Tuning an antibody Fv against an MGMT family protein

The target is an MGMT family protein from a Paracoccaceae bacterium: MQKANKSDFACKVVNELNNIPKGKILTYGDISIKIKGNKDSSQAVGQAIKSETESNNTFPWWRVVFATMKPKEGAKKYLKNEGIFIHNGQVQHYFLDK

The starting antibody Fv, with each chain numbered sequentially, is: VH: EVKLVESGGGLVQPGGSLTLSCATSGFTSSDQAMYWVRQTPEKRLEWVAYIGYNRGVKYYSDAVKGRFTISRDNAKNTLFLQMSRLKSEDTAVYYCAREDDDVLGYWGQGTSVTVSS VL: DVVMTQTPLSLPVSLGDQASISCRSSQSLEDDYGDNGLHWYLQKPGQSPKLLIYKASNRFSGVPDRFSGSGSGTDFTLKISRVEAEDLGVYFCSQETYDTPQTFGGGTKLEIK

Folding the sequences together gives this model.
């Protein structure tokens, strides 16, 4: 049998990521705000993304960056393909979807 | 076997137009980012145009932006560079190249473009 | 803009000599993951460029072990421990850490003195 039910929170995280337009990014804190109204769940967002990519990697996990504007490991090629290039290890604030 | 073959180069007057082709084989071209890179008579290498994989973005160097268009026909495994309003500075050997893991691992033989009155 | 500077422009050698080619960048090429986006290509006479070394120090498939790359940050070196006739040509460094998509150094011609 498959694993037990996905958490409601993890489903909401994936749904919010799927709403990020190609060529735009959000931070983990931005996702926490969209789901919970504050940034307190930023680490939980990160853990949900990590867990979900282990079973399904078709959603745009590369479009979420750290508050420092640093991309997640392995995201560079996907961001580059969407026209988002990294300068000094960081994605520019211009690409934020707000 | 990965193979890249450029064609369509030649002699053209300033202000003229030319379209280069790059026939690819041994891979599905839409799965790979592709480049046009040129080598000037002074032997300098300059990137010209980039096309991403799977409907990815297109980028152009400042020297050619607005004058050149990169495109690809996935059914024919062919990459194109449409060049217009050509200048003497565009004289070069033009290579197509495939990006693998952020490096240009495969290059064609090149096609020569000369822009001269 | 990132400026790539290669020295020397021409490097005359005798076969069997050690050769050393320098590439310097105006900004650090090290990314947040510790990789340096610095690559080396060889263009033999009458041929297109061919990849030799990627990410500063990794030999591409089929490249002899007499080629070695080293360096990090802004200063990089390609060494050839014992030059053979097939090694003659123009060596280019390139960077892909910054800016779309890659920029190249000016080249170093390795030739027989």
């Amino acid at each position: 049998m498959q694993k037990a039910n996905k958490s409601d929170f993890a489903c909401k995280v994936v749904n919010e990521l799927n709403n990020i337009p190609k060529g735009k990014i959000l931070t983990y804190g931005d996702i926490s705000i969209k789901i919970k109204g504050n940034k307190d769940s930023s680490q939980a967002v990160g853990q949900a993304i990590k867990s979900e990519t282990e079973s399904n990697n078709t959603f745009p996990w590369w479009r979420v960056v750290f508050a420092t504007m640093k991309p997640k490991e392995g995201a560079k090629k996907y961001l580059k393909n969407e026209g988002i290039f990294i300068h000094n290890g960081q994605v520019q604030h211009y690409f934020l979807d707000k | 076997e990965v193979k890249l073959v450029e064609s369509g180069g030649g002699l053209v007057q300033p202000g003229g137009s030319l379209t280069l082709s790059c026939a690819t084989s041994g891979f599905t071209s839409s799965d790979q980012a592709m480049y046009w890179v040129r080598q000037t008579p002074e032997k300098r290498l300059e990137w010209v145009a980039y096309i991403g994989y799977n409907r990815g973005v297109k980028y152009y160097s400042d020297a050619v932006k607005g004058r050149f268009t990169i495109s690809r026909d996935n059914a024919k495994n062919t990459l194109f560079l449409q060049m217009s309003r050509l200048k003497s500075e565009d004289t070069a050997v033009y290579y197509c190249a495939r990006e693998d893991d952020d490096v240009l691992g495969y290059w064609g033989q090149g096609t020569s473009v000369t822009v001269s009155s | 803009d990132v400026v790539m500077t290669q020295t020397p422009l021409s490097l005359p050698v005798s076969l069997g000599d050690q050769a050393s080619i320098s590439c310097r960048s105006s900004q650090s090429l090290e990314d947040d993951y510790g990789d340096n986006g610095l690559h080396w290509y060889l263009q033999k006479p009458g041929q297109s460029p061919k990849l030799l070394i990627y990410k500063a120090s990794n030999r591409f498939s089929g490249v002899p072990d007499r080629f070695s790359g080293s360096g990090s940050g802004t200063d990089f070196t390609l060494k050839i421990s014992r030059v053979e006739a097939e090694d003659l040509g123009v060596y280019f460094c390139s960077q892909e850490t910054y800016d779309t998509p890659q920029t190249f150094g000016g080249g170093t011609k390795l030739e027989i003195k």

All structures and effects described here are model predictions, and none has been checked by experiment.

Round 1 puts aspartate in place of VH Asn54 and tyrosine in place of VL Gly37. The pair is predicted to stabilize the complex and gives the template, the best design so far, on which further substitutions are made. The starting Fv cannot be placed reliably on the target, but this variant can. VL Tyr37 rests against target Lys76, offering a ring where glycine has no side chain, and VH Asp54 brings a negative charge just within reach of target Lys22. Either could contribute.

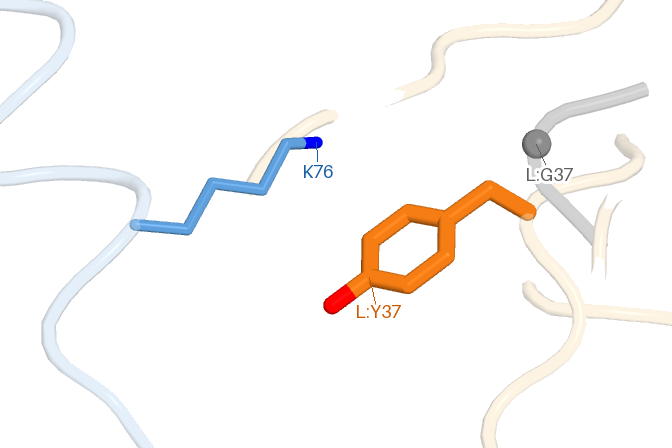
Tyrosine in place of VL Gly37 beside target Lys76, with the old residue gray, the new side chain orange and target residues blue. Dashes in these pictures mark polar contacts in a single prediction; the discussion ignores those that don't recur across predictions.

Round 2 tries serine in place of VH Tyr35, aspartate in place of VL Tyr33 and alanine in place of VL Tyr98. This is computed to be strongly unfavorable. In the template, VH Tyr35 hydrogen-bonds to target Lys80, VL Tyr33 hydrogen-bonds to the backbone of target Pro71 and Glu73, and VL Tyr98 lies against target Lys76 and Ile86. The variant has no dependable binding mode, probably because the smaller side chains give up both reach and surface.

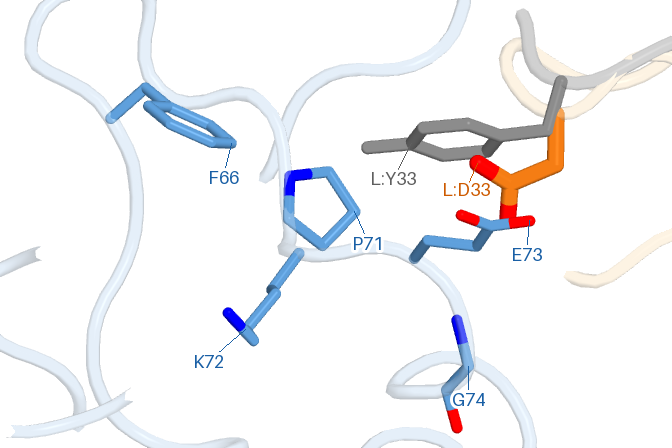
Aspartate in place of VL Tyr33, overlaid on the template's pose near target Pro71, Lys72 and Glu73.

In round 3, asparagine in place of VH Gly52 and glutamate in place of VH Asp102 are predicted to destabilize the complex greatly. VH Gly52 only grazes target Asn81, as VH Asp102 does target Lys76 and Lys77. Both substitutions add bulk, so crowding is possible, but such faint contacts do not explain the result.

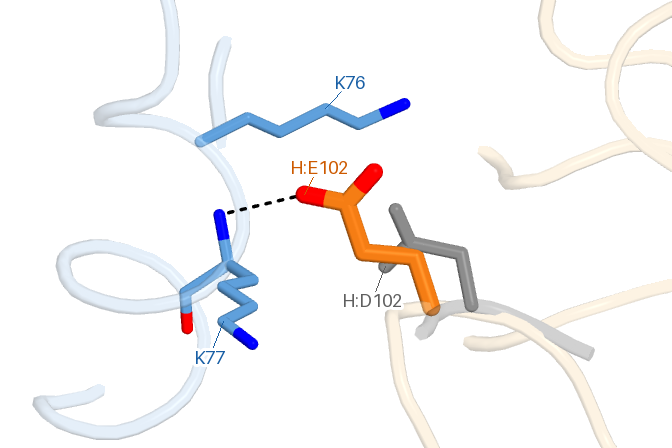
Glutamate in place of VH Asp102, with target Lys76 and Lys77.

Round 4 combines asparagine in place of VH Gly52, serine in place of VH Tyr53 and aspartate in place of VH Glu99. The set is predicted to be very harmful. In the template, VH Tyr53 leans on target Asn81, with a backbone hydrogen bond as well, and VH Glu99 forms a salt bridge with target Lys80. Aspartate keeps the charge but may be too short to keep the bridge.

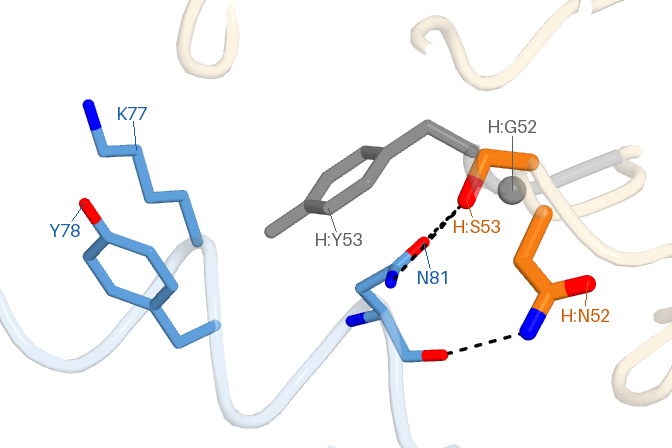
Serine in place of VH Tyr53 and asparagine in place of VH Gly52, near target Lys77, Tyr78 and Asn81.

Round 5, with serine in place of VL Glu96 and lysine in place of VL Thr97, is computed to be highly unfavorable. VL Glu96 forms salt bridges with target Lys76 and Lys80, while VL Thr97 brushes the first of these lysines. Removing an acid and adding a positive charge here plausibly trades attraction for repulsion.

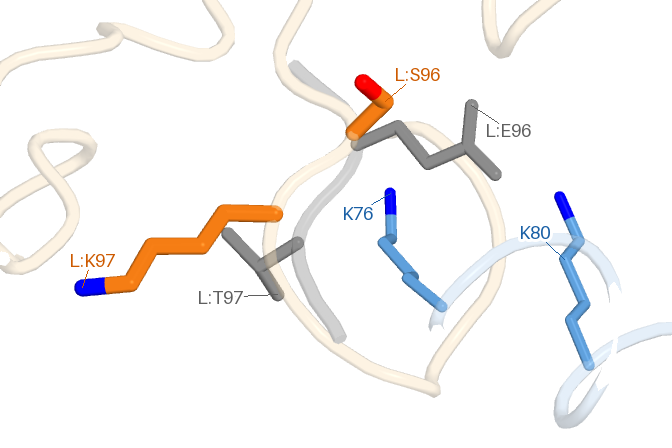
Serine in place of VL Glu96 and lysine in place of VL Thr97, overlaid on the template's pose beside target Lys76 and Lys80.

Round 6 brings phenylalanine in place of VH Glu99, glutamine in place of VL Tyr33 and arginine in place of VL Tyr98. Together they are predicted to destabilize the complex severely. Phenylalanine cannot form the salt bridge to target Lys80, glutamine lacks the ring that covers target Lys72 and Glu73, and arginine would bring positive charge toward target Lys76. Any of these could account for the loss.

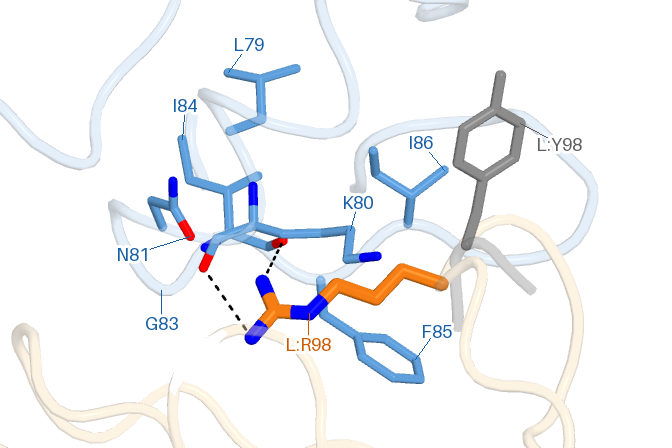
Arginine in place of VL Tyr98, with target residues including Lys80, Phe85 and Ile86.

Round 7 uses serine in place of VH Tyr53 and proline in place of VL Thr100, and the result is computed to be very unfavorable. VL Thr100 has no lasting contact to lose, whereas serine removes the ring at a position that meets target Asn81. That is one likely cost, although proline could also alter the shape of its loop.

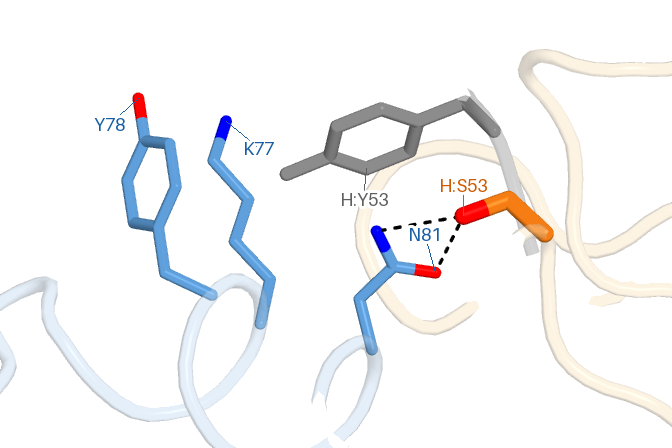
Serine in place of VH Tyr53, near target Lys77, Tyr78 and Asn81.

For round 8, asparagine goes in place of both VH Gly56 and VL Asp99, a change predicted to be highly harmful. VL Asp99 pairs its backbone with that of target Ile86 and hydrogen-bonds to target His87, while VH Gly56 skims target Lys22 and Asn81. The neutral amide may suit the histidine less well, or the VH loop may need glycine's flexibility.

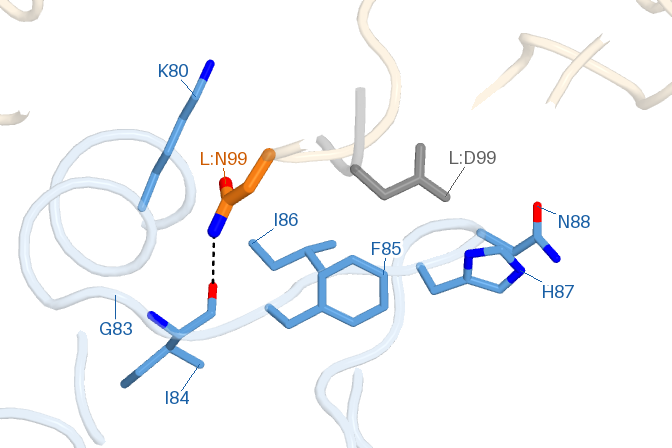
Asparagine in place of VL Asp99, with target residues including Phe85, Ile86 and His87.

Round 9 puts leucine in place of VH Tyr50 and glutamate in place of VL Asp32. The substitutions are predicted to destabilize the complex sharply. In the template, VH Tyr50 presses against target Lys80, and VL Asp32 forms a salt bridge with target Lys70. Since charge is conserved, shape is the likelier cause: leucine has no flat face for the lysine chain, and glutamate may overshoot its partner.

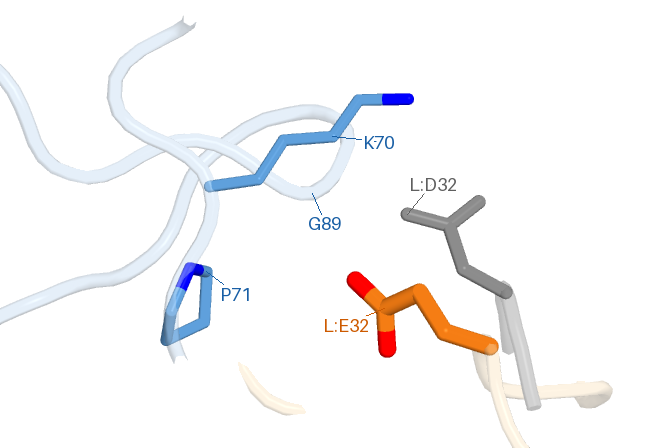
Glutamate in place of VL Asp32, overlaid on the template's pose near target Lys70, Pro71 and Gly89.

Round 10 tries methionine in place of VH Ala33, glutamate in place of VH Asp102 and proline in place of VL Thr100. The combination is predicted to be helpful and becomes the template. Positions that made little or no contact now engage: VH Met33 reaches target Lys80 and Asn81, VH Glu102 lies along target Lys77, and VL Pro100 sits against target Phe85. VH Asp54 also gains a backbone hydrogen bond to target Lys22, although target Ile86 loses its close contact with VL Tyr98 and its backbone pairing with VL Asp99.

The same glutamate and proline appear in the unfavorable rounds 3 and 7. Their partners there, VH Asn52 and VH Ser53, may be to blame, or the present combination may offset a cost. A poor result for a group need not condemn each member.

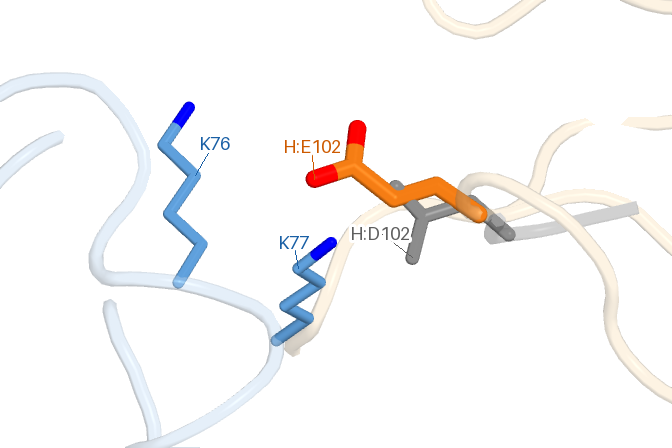
Glutamate in place of VH Asp102, beside target Lys76 and Lys77.

In round 11, leucine in place of VH Arg55, tryptophan in place of VL Asp32 and methionine in place of VL Tyr98 are computed to be unfavorable. The complex keeps a defined arrangement. VH Leu55 takes over the backbone hydrogen bond to target Lys22 from VH Asp54, VL Trp32 maintains contact with target Lys70, and VL Met98 meets target His87. The contacts give no clear reason for the decline, though losing an acid beside a lysine may matter.

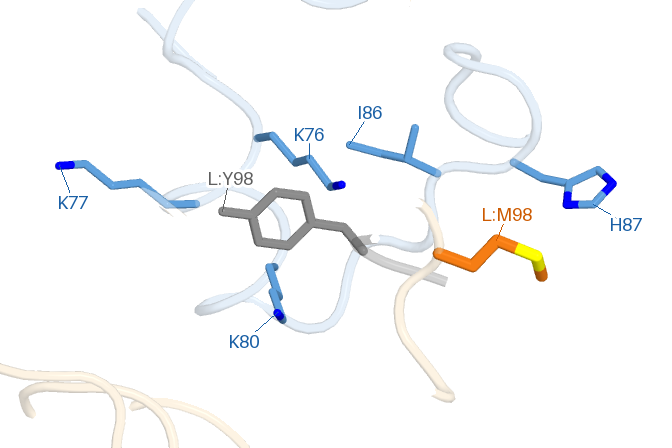
Methionine in place of VL Tyr98, with target residues including Lys76, Ile86 and His87.

Round 12 has alanine in place of VH Met33, serine in place of VH Tyr53 and asparagine in place of VL Pro100. This is predicted to be very harmful. The variant shrinks side chains that meet target Lys80 and Asn81 and puts a polar amide where proline touches target Phe85. Lost nonpolar contact may be why it finds no reliable placement.

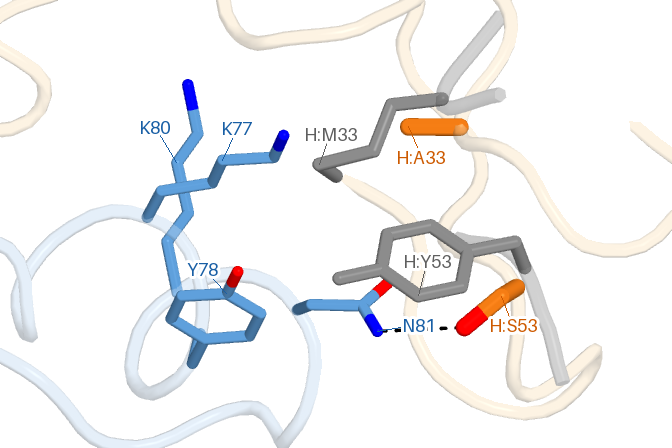
Serine in place of VH Tyr53 and alanine in place of VH Met33, near target Lys77, Tyr78, Lys80 and Asn81.

Round 13 combines lysine in place of VH Tyr53, valine in place of VH Tyr59 and phenylalanine in place of VL Tyr37. The set is predicted to be harmless but brings no clear gain, so the template stays. VH Lys53 preserves both the backbone hydrogen bond and the close fit with target Asn81, VH Val59 still reaches target Phe85, and VL Phe37 rests on target Lys76. Nearby, VH Asp54 exchanges its hydrogen bond to target Lys22 for a salt bridge. The new residues seem to do much the same work as the tyrosines.

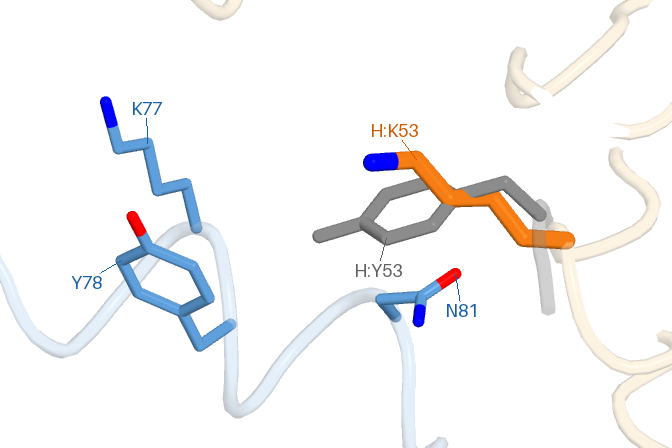
Lysine in place of VH Tyr53, near target Lys77, Tyr78 and Asn81.

Round 14 introduces leucine in place of VH Tyr53, phenylalanine in place of VL Asp31 and serine in place of VL Tyr98. The outcome is computed to be strongly unfavorable. In the template, VL Asp31 makes no persistent contact and VL Tyr98 only brushes target Lys76 and Ile86, so their contacts explain little. Branched leucine may fit against target Asn81 less well than tyrosine or lysine, or the lost negative charge may matter at a distance.

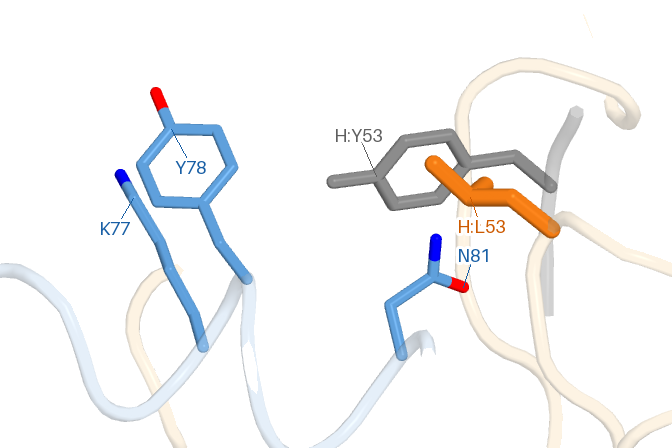
Leucine in place of VH Tyr53, near target Lys77, Tyr78 and Asn81.

Round 15 puts tyrosine in place of VH Glu102 and aspartate in place of VH Gly105. The pair is predicted to stabilize the complex and is kept. Where the glutamate meets only target Lys77, VH Tyr102 spreads across target Lys76, Lys77 and Lys80 and hydrogen-bonds to the backbone of the first. Lysine's long hydrocarbon stem makes a good partner for a ring. VH Asp101 also settles against target Lys77, and VL Tyr98 against target Ile86 and Gly89. VH Asp105 has no regular contact, but could act through charge or loop shape.

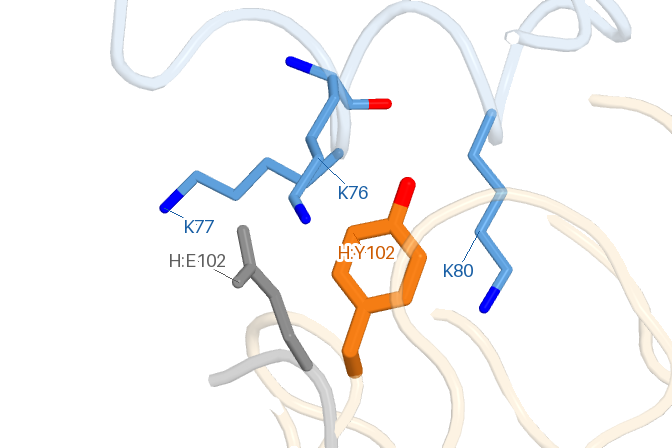
Tyrosine in place of VH Glu102, with target Lys76, Lys77 and Lys80.

The best design overall is the one from round 15: VH: EVKLVESGGGLVQPGGSLTLSCATSGFTSSDQMMYWVRQTPEKRLEWVAYIGYDRGVKYYSDAVKGRFTISRDNAKNTLFLQMSRLKSEDTAVYYCAREDDYVLDYWGQGTSVTVSS VL: DVVMTQTPLSLPVSLGDQASISCRSSQSLEDDYGDNYLHWYLQKPGQSPKLLIYKASNRFSGVPDRFSGSGSGTDFTLKISRVEAEDLGVYFCSQETYDPPQTFGGGTKLEIK

It differs from the start by carrying VH Met33, Asp54, Tyr102 and Asp105, and VL Tyr37 and Pro100. It is computed to be far more favorable than the starting Fv, although confidence in its modelled interface is only moderate.

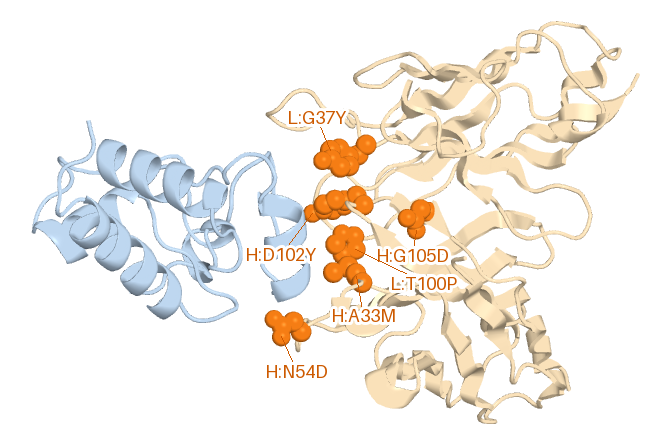
The whole final complex, with the target pale blue, the binder pale orange and side chains that differ from the start as orange spheres.

Against this target, the predictions favor acids for the charged tips of its lysines and broad side chains for their stems. VH Glu99 and VL Glu96 pair with target Lys80, which is also flanked by VH Met33, Tyr35, Tyr50 and Tyr102. In the final model, VL Asp31 pairs with target Lys76, and VL Tyr37 and Tyr98 lie against it. Around this core, the predictions favor tyrosine at VL 33 for the target backbone at Pro71 and Glu73, aspartate at VL 32 near target Lys70, aspartate at VL 99 near target Ile86, and proline at VL 100 against target Phe85. Tyrosine or lysine serves at VH 53 beside target Asn81, and phenylalanine at VL 37 and valine at VH 59 appear tolerated.

The predictions disfavor removing or shortening the acids around target Lys80, adding positive charge near target Lys76, cutting interface tyrosines down to small residues, and replacing VH Gly52 or Gly56 with asparagine. Because every round changes several residues at once, each preference for a single position remains an inference.